Client: The target is the cell envelope integrity protein TolA from Escherichia coli.

Target sequence: MSGDSGGQSSAIEKQFGDASKYSGKECTLRMHMAPNGLLLEVKRESGDLDLCREAMNAIKNADIPAPPSPEVYKVFQNGVLDFKP

Starting minibinder: MSKAEILREAAKYQVKIQAAVYEEMGAEKAKKLIELLKDFNLDPENLSPKAISKIVNKKIEEYLKEQ

Structure prediction before any mutation:
């Protein structure tokens, strides 16, 4: 039976969930990018397994802009990204 | 673009990526990284291209601790 309205408070839960779920956790990802900004590979370098899984899913779905120039791409093509939500 | 400009833009690019990931995760820190970008004045003249990721990660960490 539909009728449970748990979804009505999801905005509040998201804010609480972000802070409390991964408090004190960290994740380091290594990413490899093509010149046009396409994500070729991402993997966990270190950190909490659950947080890293969430971060890897997020980076694959995020709207990542293309590198602004070939020179910038050459500097950044293999980024190491720290996350502490 | 000069060497310094390239390094500054690469650093900003990394911050943009990390902000986008935090945004996708619904993390409040996305907004803080967007604010960092508005006043992002990292001067990379003494930085090496090979260390840019580490330096940016450290800058973000320091900024977030002060917020």
């Amino acid at each position: 039976m539909s009728g449970d309205s748990g979804g009505q408070s999801s905005a509040i839960e998201k804010q609480f969930g972000d802070a409390s779920k991964y408090s004190g956790k960290e994740c380091t990802l290594r990413m490899h990018m093509a010149p046009n900004g396409l994500l070729l590979e991402v993997k966990r370098e270190s950190g909490d397994l659950d947080l890293c899984r969430e971060a890897m899913n997020a980076i694959k779905n995020a709207d990542i802009p293309a590198p602004p120039s070939p020179e910038v791409y050459k500097v950044f093509q293999n980024g190491v990204l720290d996350f502490k939500p | 673009m000069s060497k310094a400009e390239i390094l500054r833009e690469a650093a900003k690019y990394q911050v943009k990526i990390q902000a986008a990931v935090y945004e996708e995760m619904g993390a409040e820190k996305a907004k803080k990284l967007i604010e960092l970008l508005k006043d992002f004045n990292l001067d990379p003249e003494n930085l090496s291209p090979k260390a840019i990721s580490k330096i940016v990660n450290k800058k973000i960490e320091e900024y977030l601790k002060e917020q």

Consultant: Every structure and binding effect we discuss is a computed prediction, not a measurement.

Client: What does Met25Ile/Ser48Thr/Pro49Ser do to the binder?

Consultant: Predicted affinity is much lower, so the starting design remains the incumbent. Met25, in the binder's first helix, reaches target Glu54, Ala55 and Ala58, while isoleucine here keeps only Ala58. Thr48 grazes target Val75, and Ser49 hydrogen-bonds to the backbone of target Val80, which loses its bond to binder Gln14. No single mutation can be blamed from this mutant.

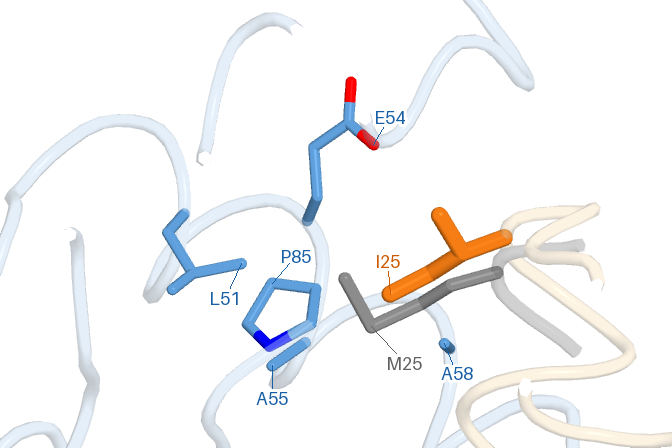
Met25Ile near target Glu54, Ala55 and Ala58, with the old side chain gray, the new one orange and target residues blue. The close-ups each come from a single predicted structure, whose polar contacts are dashed; the text follows the consensus of the predictions, so the two can differ.

Client: What about Ser53Asn?

Consultant: It is predicted to be harmful. Both residues hydrogen-bond from the third helix to the backbone of target Val80, but asparagine loses serine's packing there, and binder Gln14 loses its Val80 bond. The larger amide may fit poorly beside this target strand.

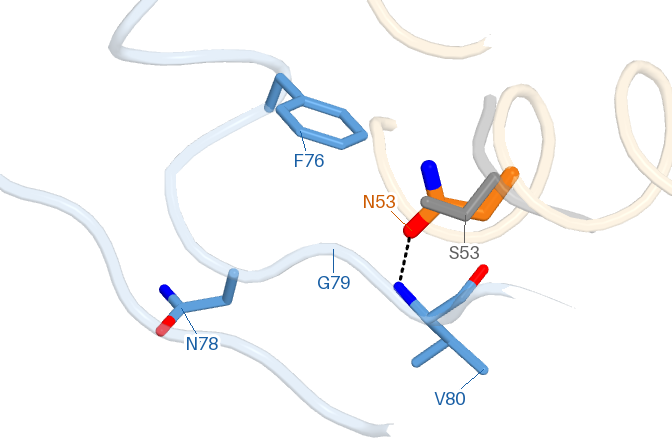
Ser53Asn beside target Gly79 and Val80.

Client: And Val21Asn/Glu24Arg/Glu28Arg?

Consultant: Predicted affinity is far lower, and the mutant cannot be placed reliably. In the incumbent, Val21 meets target Ile59 and Phe83, Glu24 lies against target Ala58, Asn61 and Ala62, and Glu28 skims target Asp18. Burying a polar amide at 21 is plausibly costly, though either arginine could contribute.

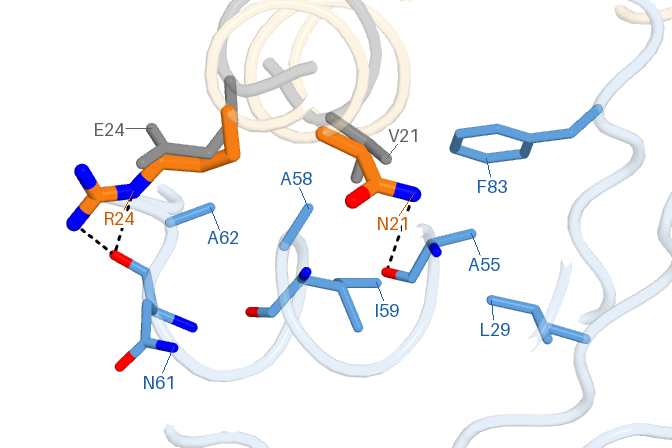
Val21Asn and Glu24Arg with target Ala58, Ile59, Ala62 and Phe83.

Client: How does Lys3Arg/Met25Ile/Ala27Pro fare?

Consultant: Predicted affinity is higher, and this becomes the incumbent. Ile25 gives up target Ala58, keeps Glu54 and Ala55, and adds Leu51, Phe83 and Pro85. Binder Ile17 and Val21 gain target Ile59 and Ala55 respectively, although binder Tyr13 and Glu24 shed some contacts. Neither Arg3 nor Pro27 steadily touches the target. Better hydrophobic packing is a reasonable explanation, but Met25Ile also appears in the unfavorable first mutant, so the credit belongs to the combination.

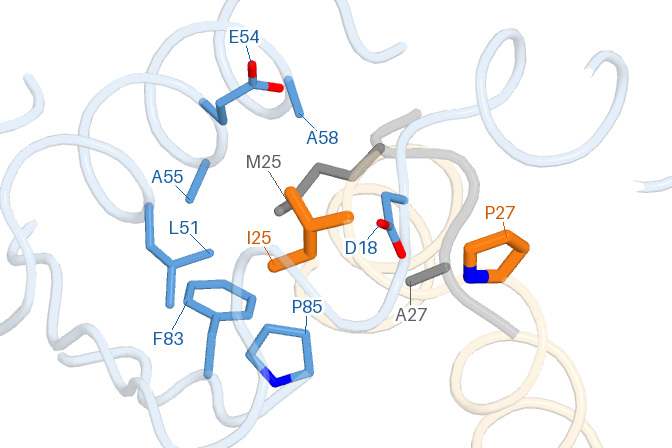
Met25Ile and Ala27Pro with target Asp18, Leu51, Ala55, Phe83 and Pro85.

Client: What happens with Glu61Val?

Consultant: It is predicted to be very harmful. Glu61, in the binder's third helix, forms a salt bridge with target Lys84. Valine still touches the lysine but cannot pair with its charge, which probably explains the loss.

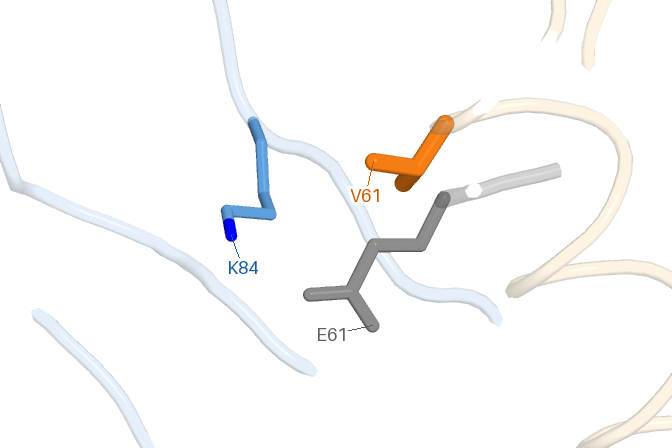
Glu61Val beside target Lys84.

Client: And Asn57Ser?

Consultant: Predicted affinity drops sharply. Binder Asn57 hydrogen-bonds to the target backbone at both Val80 and Asp82, whereas serine keeps only the Asp82 bond. It seems too short to span that stretch of strand. Binder Ile17 also loses target Met31 and Ile59.

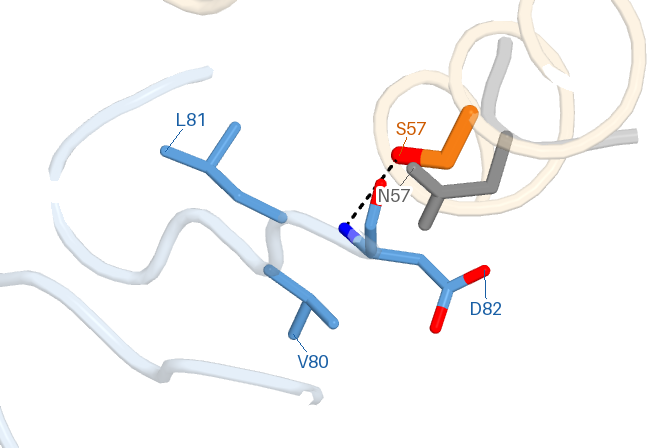
Asn57Ser along target Val80, Leu81 and Asp82.

Client: What comes of Val21Ser/Tyr22Phe/Glu61His?

Consultant: Predicted affinity is much lower, and the binder shifts on the target. Ser21 loses target Ala55 and Phe83. Phe22, lacking tyrosine's hydroxyl, loses the backbone bond to target Lys84 and now meets Ala55 and Ala58 as well as Phe83. His61 trades the salt bridge for contact with target Pro85. Any of these could matter.

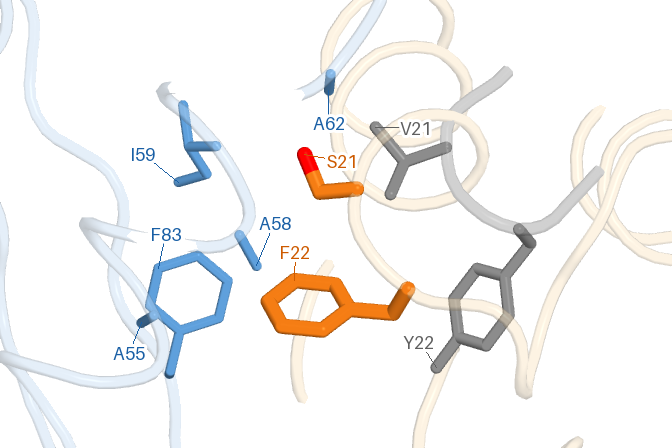
Tyr22Phe and Val21Ser near target Ala55, Ala58, Ile59 and Phe83, with the old binder laid onto the new pose.

Client: How about Ala20Leu?

Consultant: It is predicted to be helpful and joins the incumbent. Ala20, in the first helix, only brushes target Ala62. Leucine settles against both Ala62 and Ile64 in that target loop, apparently covering more nonpolar surface without disturbing other contacts.

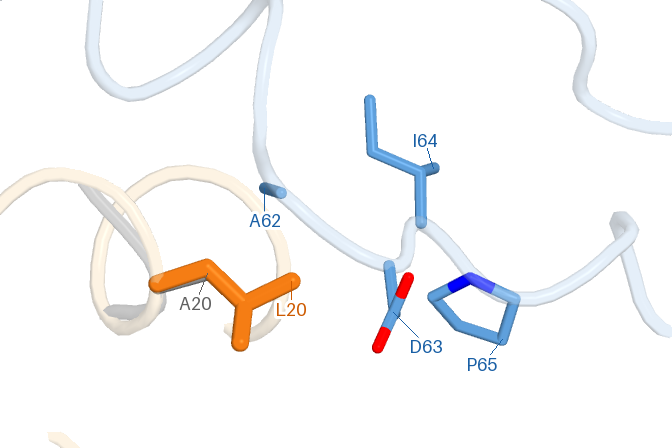
Ala20Leu beside target Ala62 and Ile64.

Client: What does Lys16Ile/Gly26Asp/Ser53Asn give?

Consultant: Lower predicted affinity. Ile16 gains target Pro65, Asp26 lightly touches target Ala19 and Pro85, and Asn53 adds packing against target Val80. However, binder Gln14 loses its Val80 bond, as with Ser53Asn alone, and binder Tyr22 and Ile25 lose some packing. Asn53 may account for part of the decline.

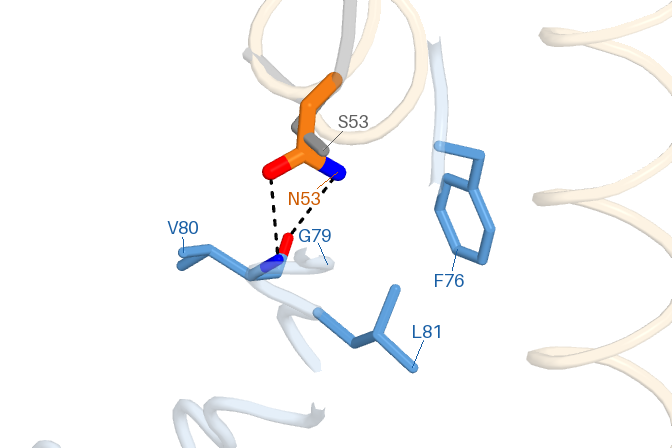
Ser53Asn with target Phe76, Gly79, Val80 and Leu81.

Client: And Pro49Ser by itself?

Consultant: That is predicted to be strongly harmful. Pro49, in the third helix, rests on target Val75. Serine adds target Phe76, Gly79 and a backbone bond to Val80, but binder Gln14 loses its own Val80 bond and binder Leu7 loses Val75, just as in the first mutant. Proline's rigidity may preserve an arrangement worth more than the added contacts.

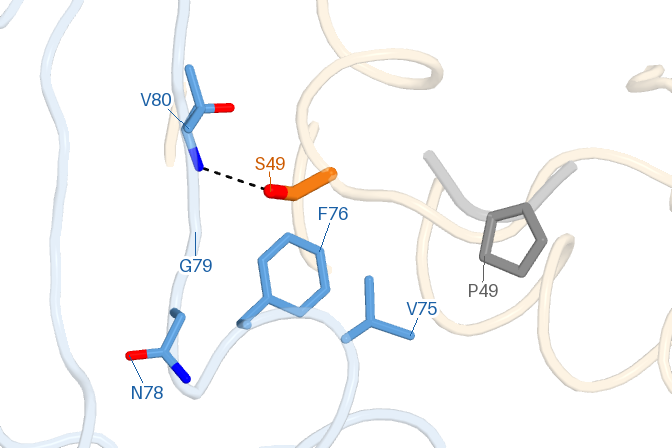
Pro49Ser near target Val75, Phe76, Gly79 and Val80, with the old binder laid onto the new pose.

Client: What about Lys50Glu?

Consultant: It is predicted to be harmless, with no clear gain, so the incumbent keeps lysine. Neither side chain makes lasting contact with the target, which probably explains why reversing the charge is tolerated.

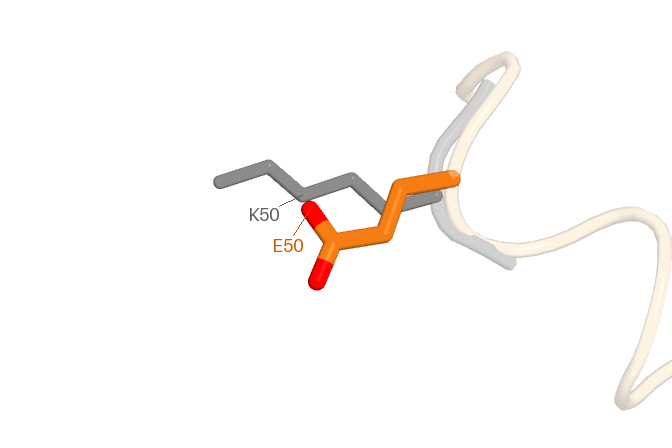
Lys50Glu, with no target residue close enough to draw.

Client: And Glu61Asp?

Consultant: Predicted affinity is far lower. Aspartate retains the salt bridge to target Lys84 and also lies against it, while binder Leu20 loses target Ile64. These contacts hardly explain so large an effect. Together with the valine result, it suggests that glutamate's length matters as well as its charge.

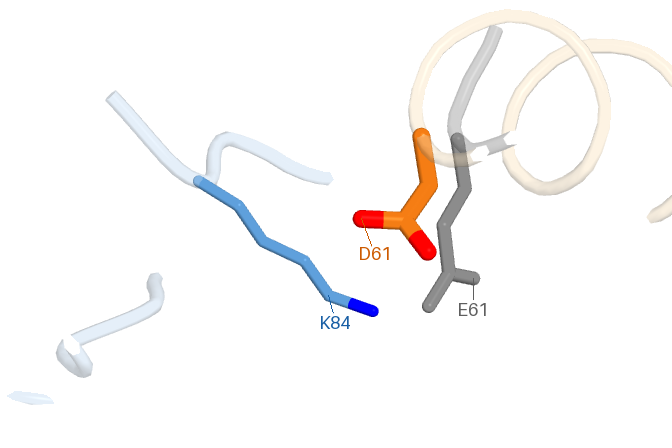
Glu61Asp beside target Lys84.

Client: How does Ile6Ala/Gln18Ile/Tyr22His do?

Consultant: It is predicted to be very harmful, and no dependable binding arrangement emerges. In the incumbent, Ile6 covers target Glu71 and Val72, while Gln18 and Tyr22 bond to the target backbone at Asp82 and Lys84. Alanine offers less surface, isoleucine has no polar side chain, and histidine is shorter than tyrosine, so each is suspect.

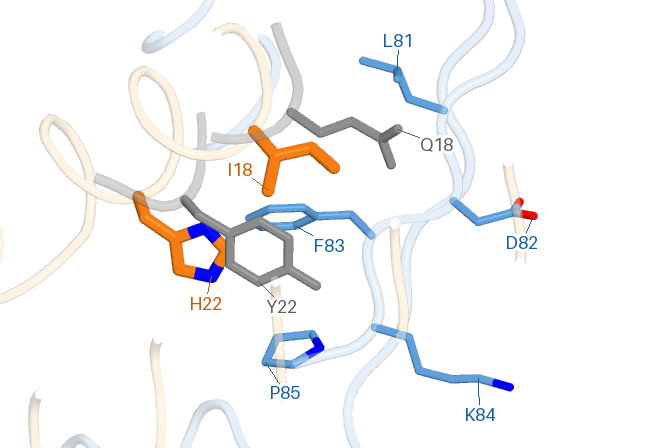
Tyr22His and Gln18Ile along target Leu81 through Pro85.

Client: What does Lys16Ile do alone?

Consultant: Predicted affinity is lower. Lys16, in the first helix, has no stable target partner, and isoleucine gains target Pro65 with nothing lost elsewhere. The contacts do not explain this result.

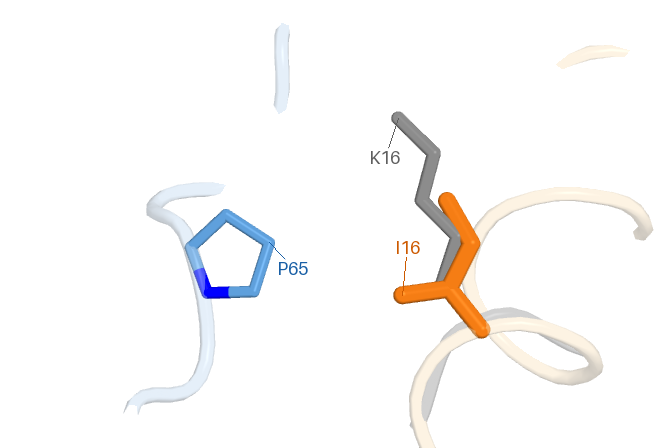
Lys16Ile beside target Pro65.

Client: And Glu9Ile/Leu20Trp/Asn57Lys?

Consultant: Predicted affinity falls steeply, and the mutant's placement is uncertain. In the incumbent, Glu9 only skims target Pro68 and Val72. Tryptophan may be too bulky where Leu20 meets target Ala62 and Ile64, and lysine is unlikely to reproduce Asn57's bonds to the target strand. Their effects cannot be separated.

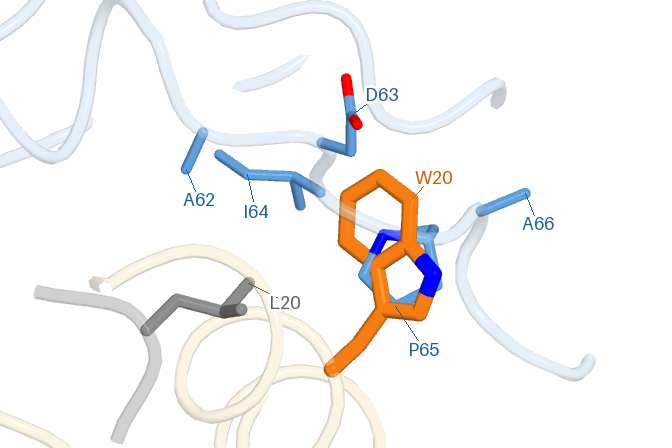
Leu20Trp near target Ala62 and Ile64, with the mutant laid onto the earlier design's pose.

Client: What about Ile6Thr/Gln14Ile/Pro49Ile?

Consultant: This is predicted to be highly harmful, with no trustworthy structure to show new contacts. Binder Gln14 normally lies against target Phe76 and Leu81 and bonds to the Val80 backbone, which an isoleucine side chain cannot do. The other mutations may disturb packing along the target helix bearing Glu71, Val72 and Val75.

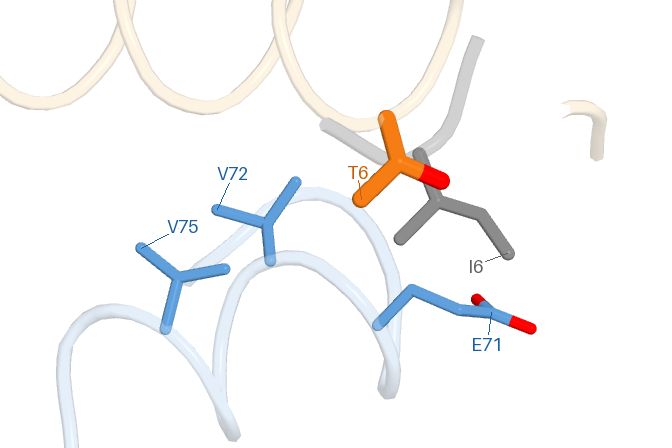
Ile6Thr near target Glu71, Val72 and Val75.

Client: How does Met1Tyr compare?

Consultant: Its predicted affinity is lower. The binder's terminal methionine grazes target Ser69, while tyrosine finds no steady partner. Binder Gln14 also loses its bond to target Val80, though the link to so distant a mutation is unclear.

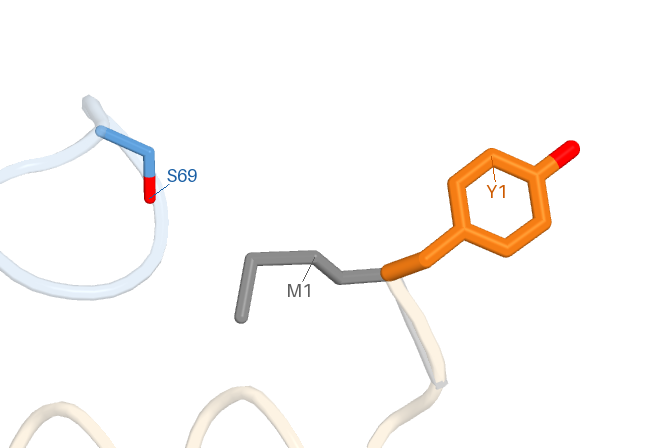
Met1Tyr near target Ser69.

Client: And Ala10Val/Val21Phe/Lys29Ile?

Consultant: Predicted affinity is much lower, and the complex cannot be modelled with confidence. In the incumbent, Ala10 sits against target Val75, and Val21 among target Ala55, Ile59 and Phe83, so larger residues may crowd both sites. Isoleucine also lacks the amine with which Lys29 can bond to the target backbone.

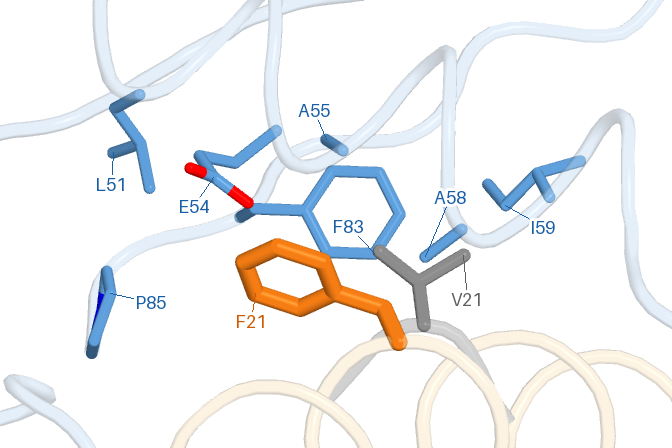
Val21Phe among target Ala55, Ala58, Ile59 and Phe83.

Client: What does Lys29Trp do?

Consultant: It is predicted to be very harmful. Lys29, in the second helix, hydrogen-bonds to the backbone of target Lys84 and Pro85. Tryptophan still touches Pro85 but loses those bonds, and binder Ile25 loses Pro85. A flexible, positive donor seems to suit this end of the target chain better than a bulky ring.

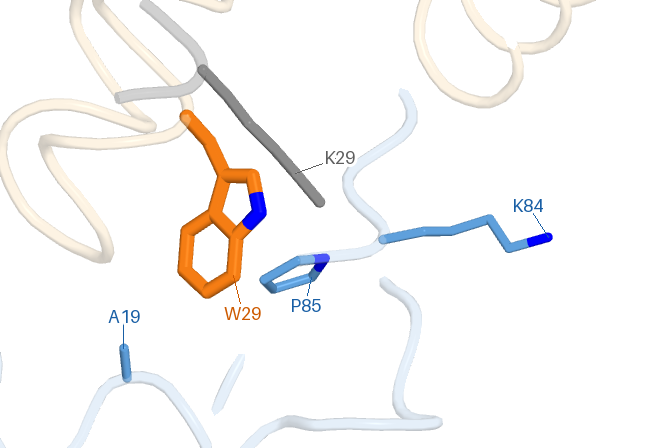
Lys29Trp with target Ala19, Lys84 and Pro85.

Client: Which design is best overall?

Consultant: The one carrying Lys3Arg/Ala20Leu/Met25Ile/Ala27Pro. Its predicted affinity is far higher than the starting design's, and its interface is modelled with confidence.

Final sequence: MSRAEILREAAKYQVKIQALVYEEIGPEKAKKLIELLKDFNLDPENLSPKAISKIVNKKIEEYLKEQ

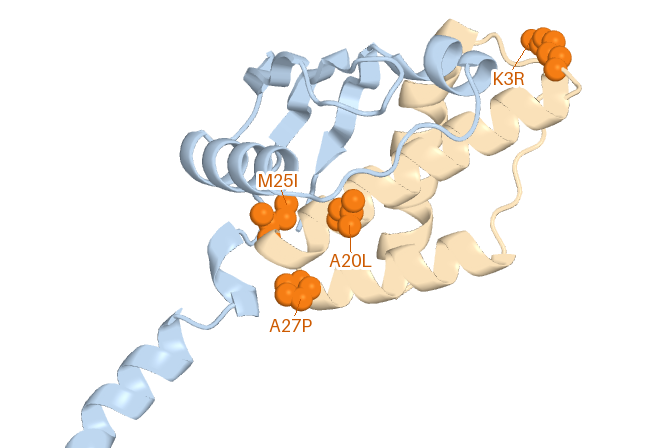
The final complex, with the target pale blue, the binder pale orange and side chains that differ from the start as orange spheres.

Client: So what does this target want from a binder?

Consultant: The predictions favor a largely nonpolar face on the first helix. Binder Ile6, Leu7 and Ala10 cover the target helix around Val72 and Val75, and binder Tyr13 and Ile17 meet target Phe76 and its surroundings. Medium-sized aliphatic residues complete that face: leucine at 20 against target Ala62 and Ile64, and valine at 21 and isoleucine at 25 against target Ala55 and Phe83. Of these, only Leu20 shows its benefit in isolation.

They also favor polar side chains that reach the target backbone from Val80 to Pro85, namely binder Gln14, Gln18, Tyr22, Lys29, Ser53 and Asn57, plus Glu61 paired with target Lys84. Single mutations support the choices at 29, 53, 57 and 61, while the others rest on contacts and combined mutants.

The predictions argue against shortening binder Asn57 or Glu61, enlarging Ser53, replacing Pro49 or Lys29 and, less certainly, putting polar or bulky residues at 21. An extra contact, as with isoleucine at 16, is no guarantee. What they favor is added hydrophobic packing that leaves the backbone hydrogen bonds and the salt bridge intact.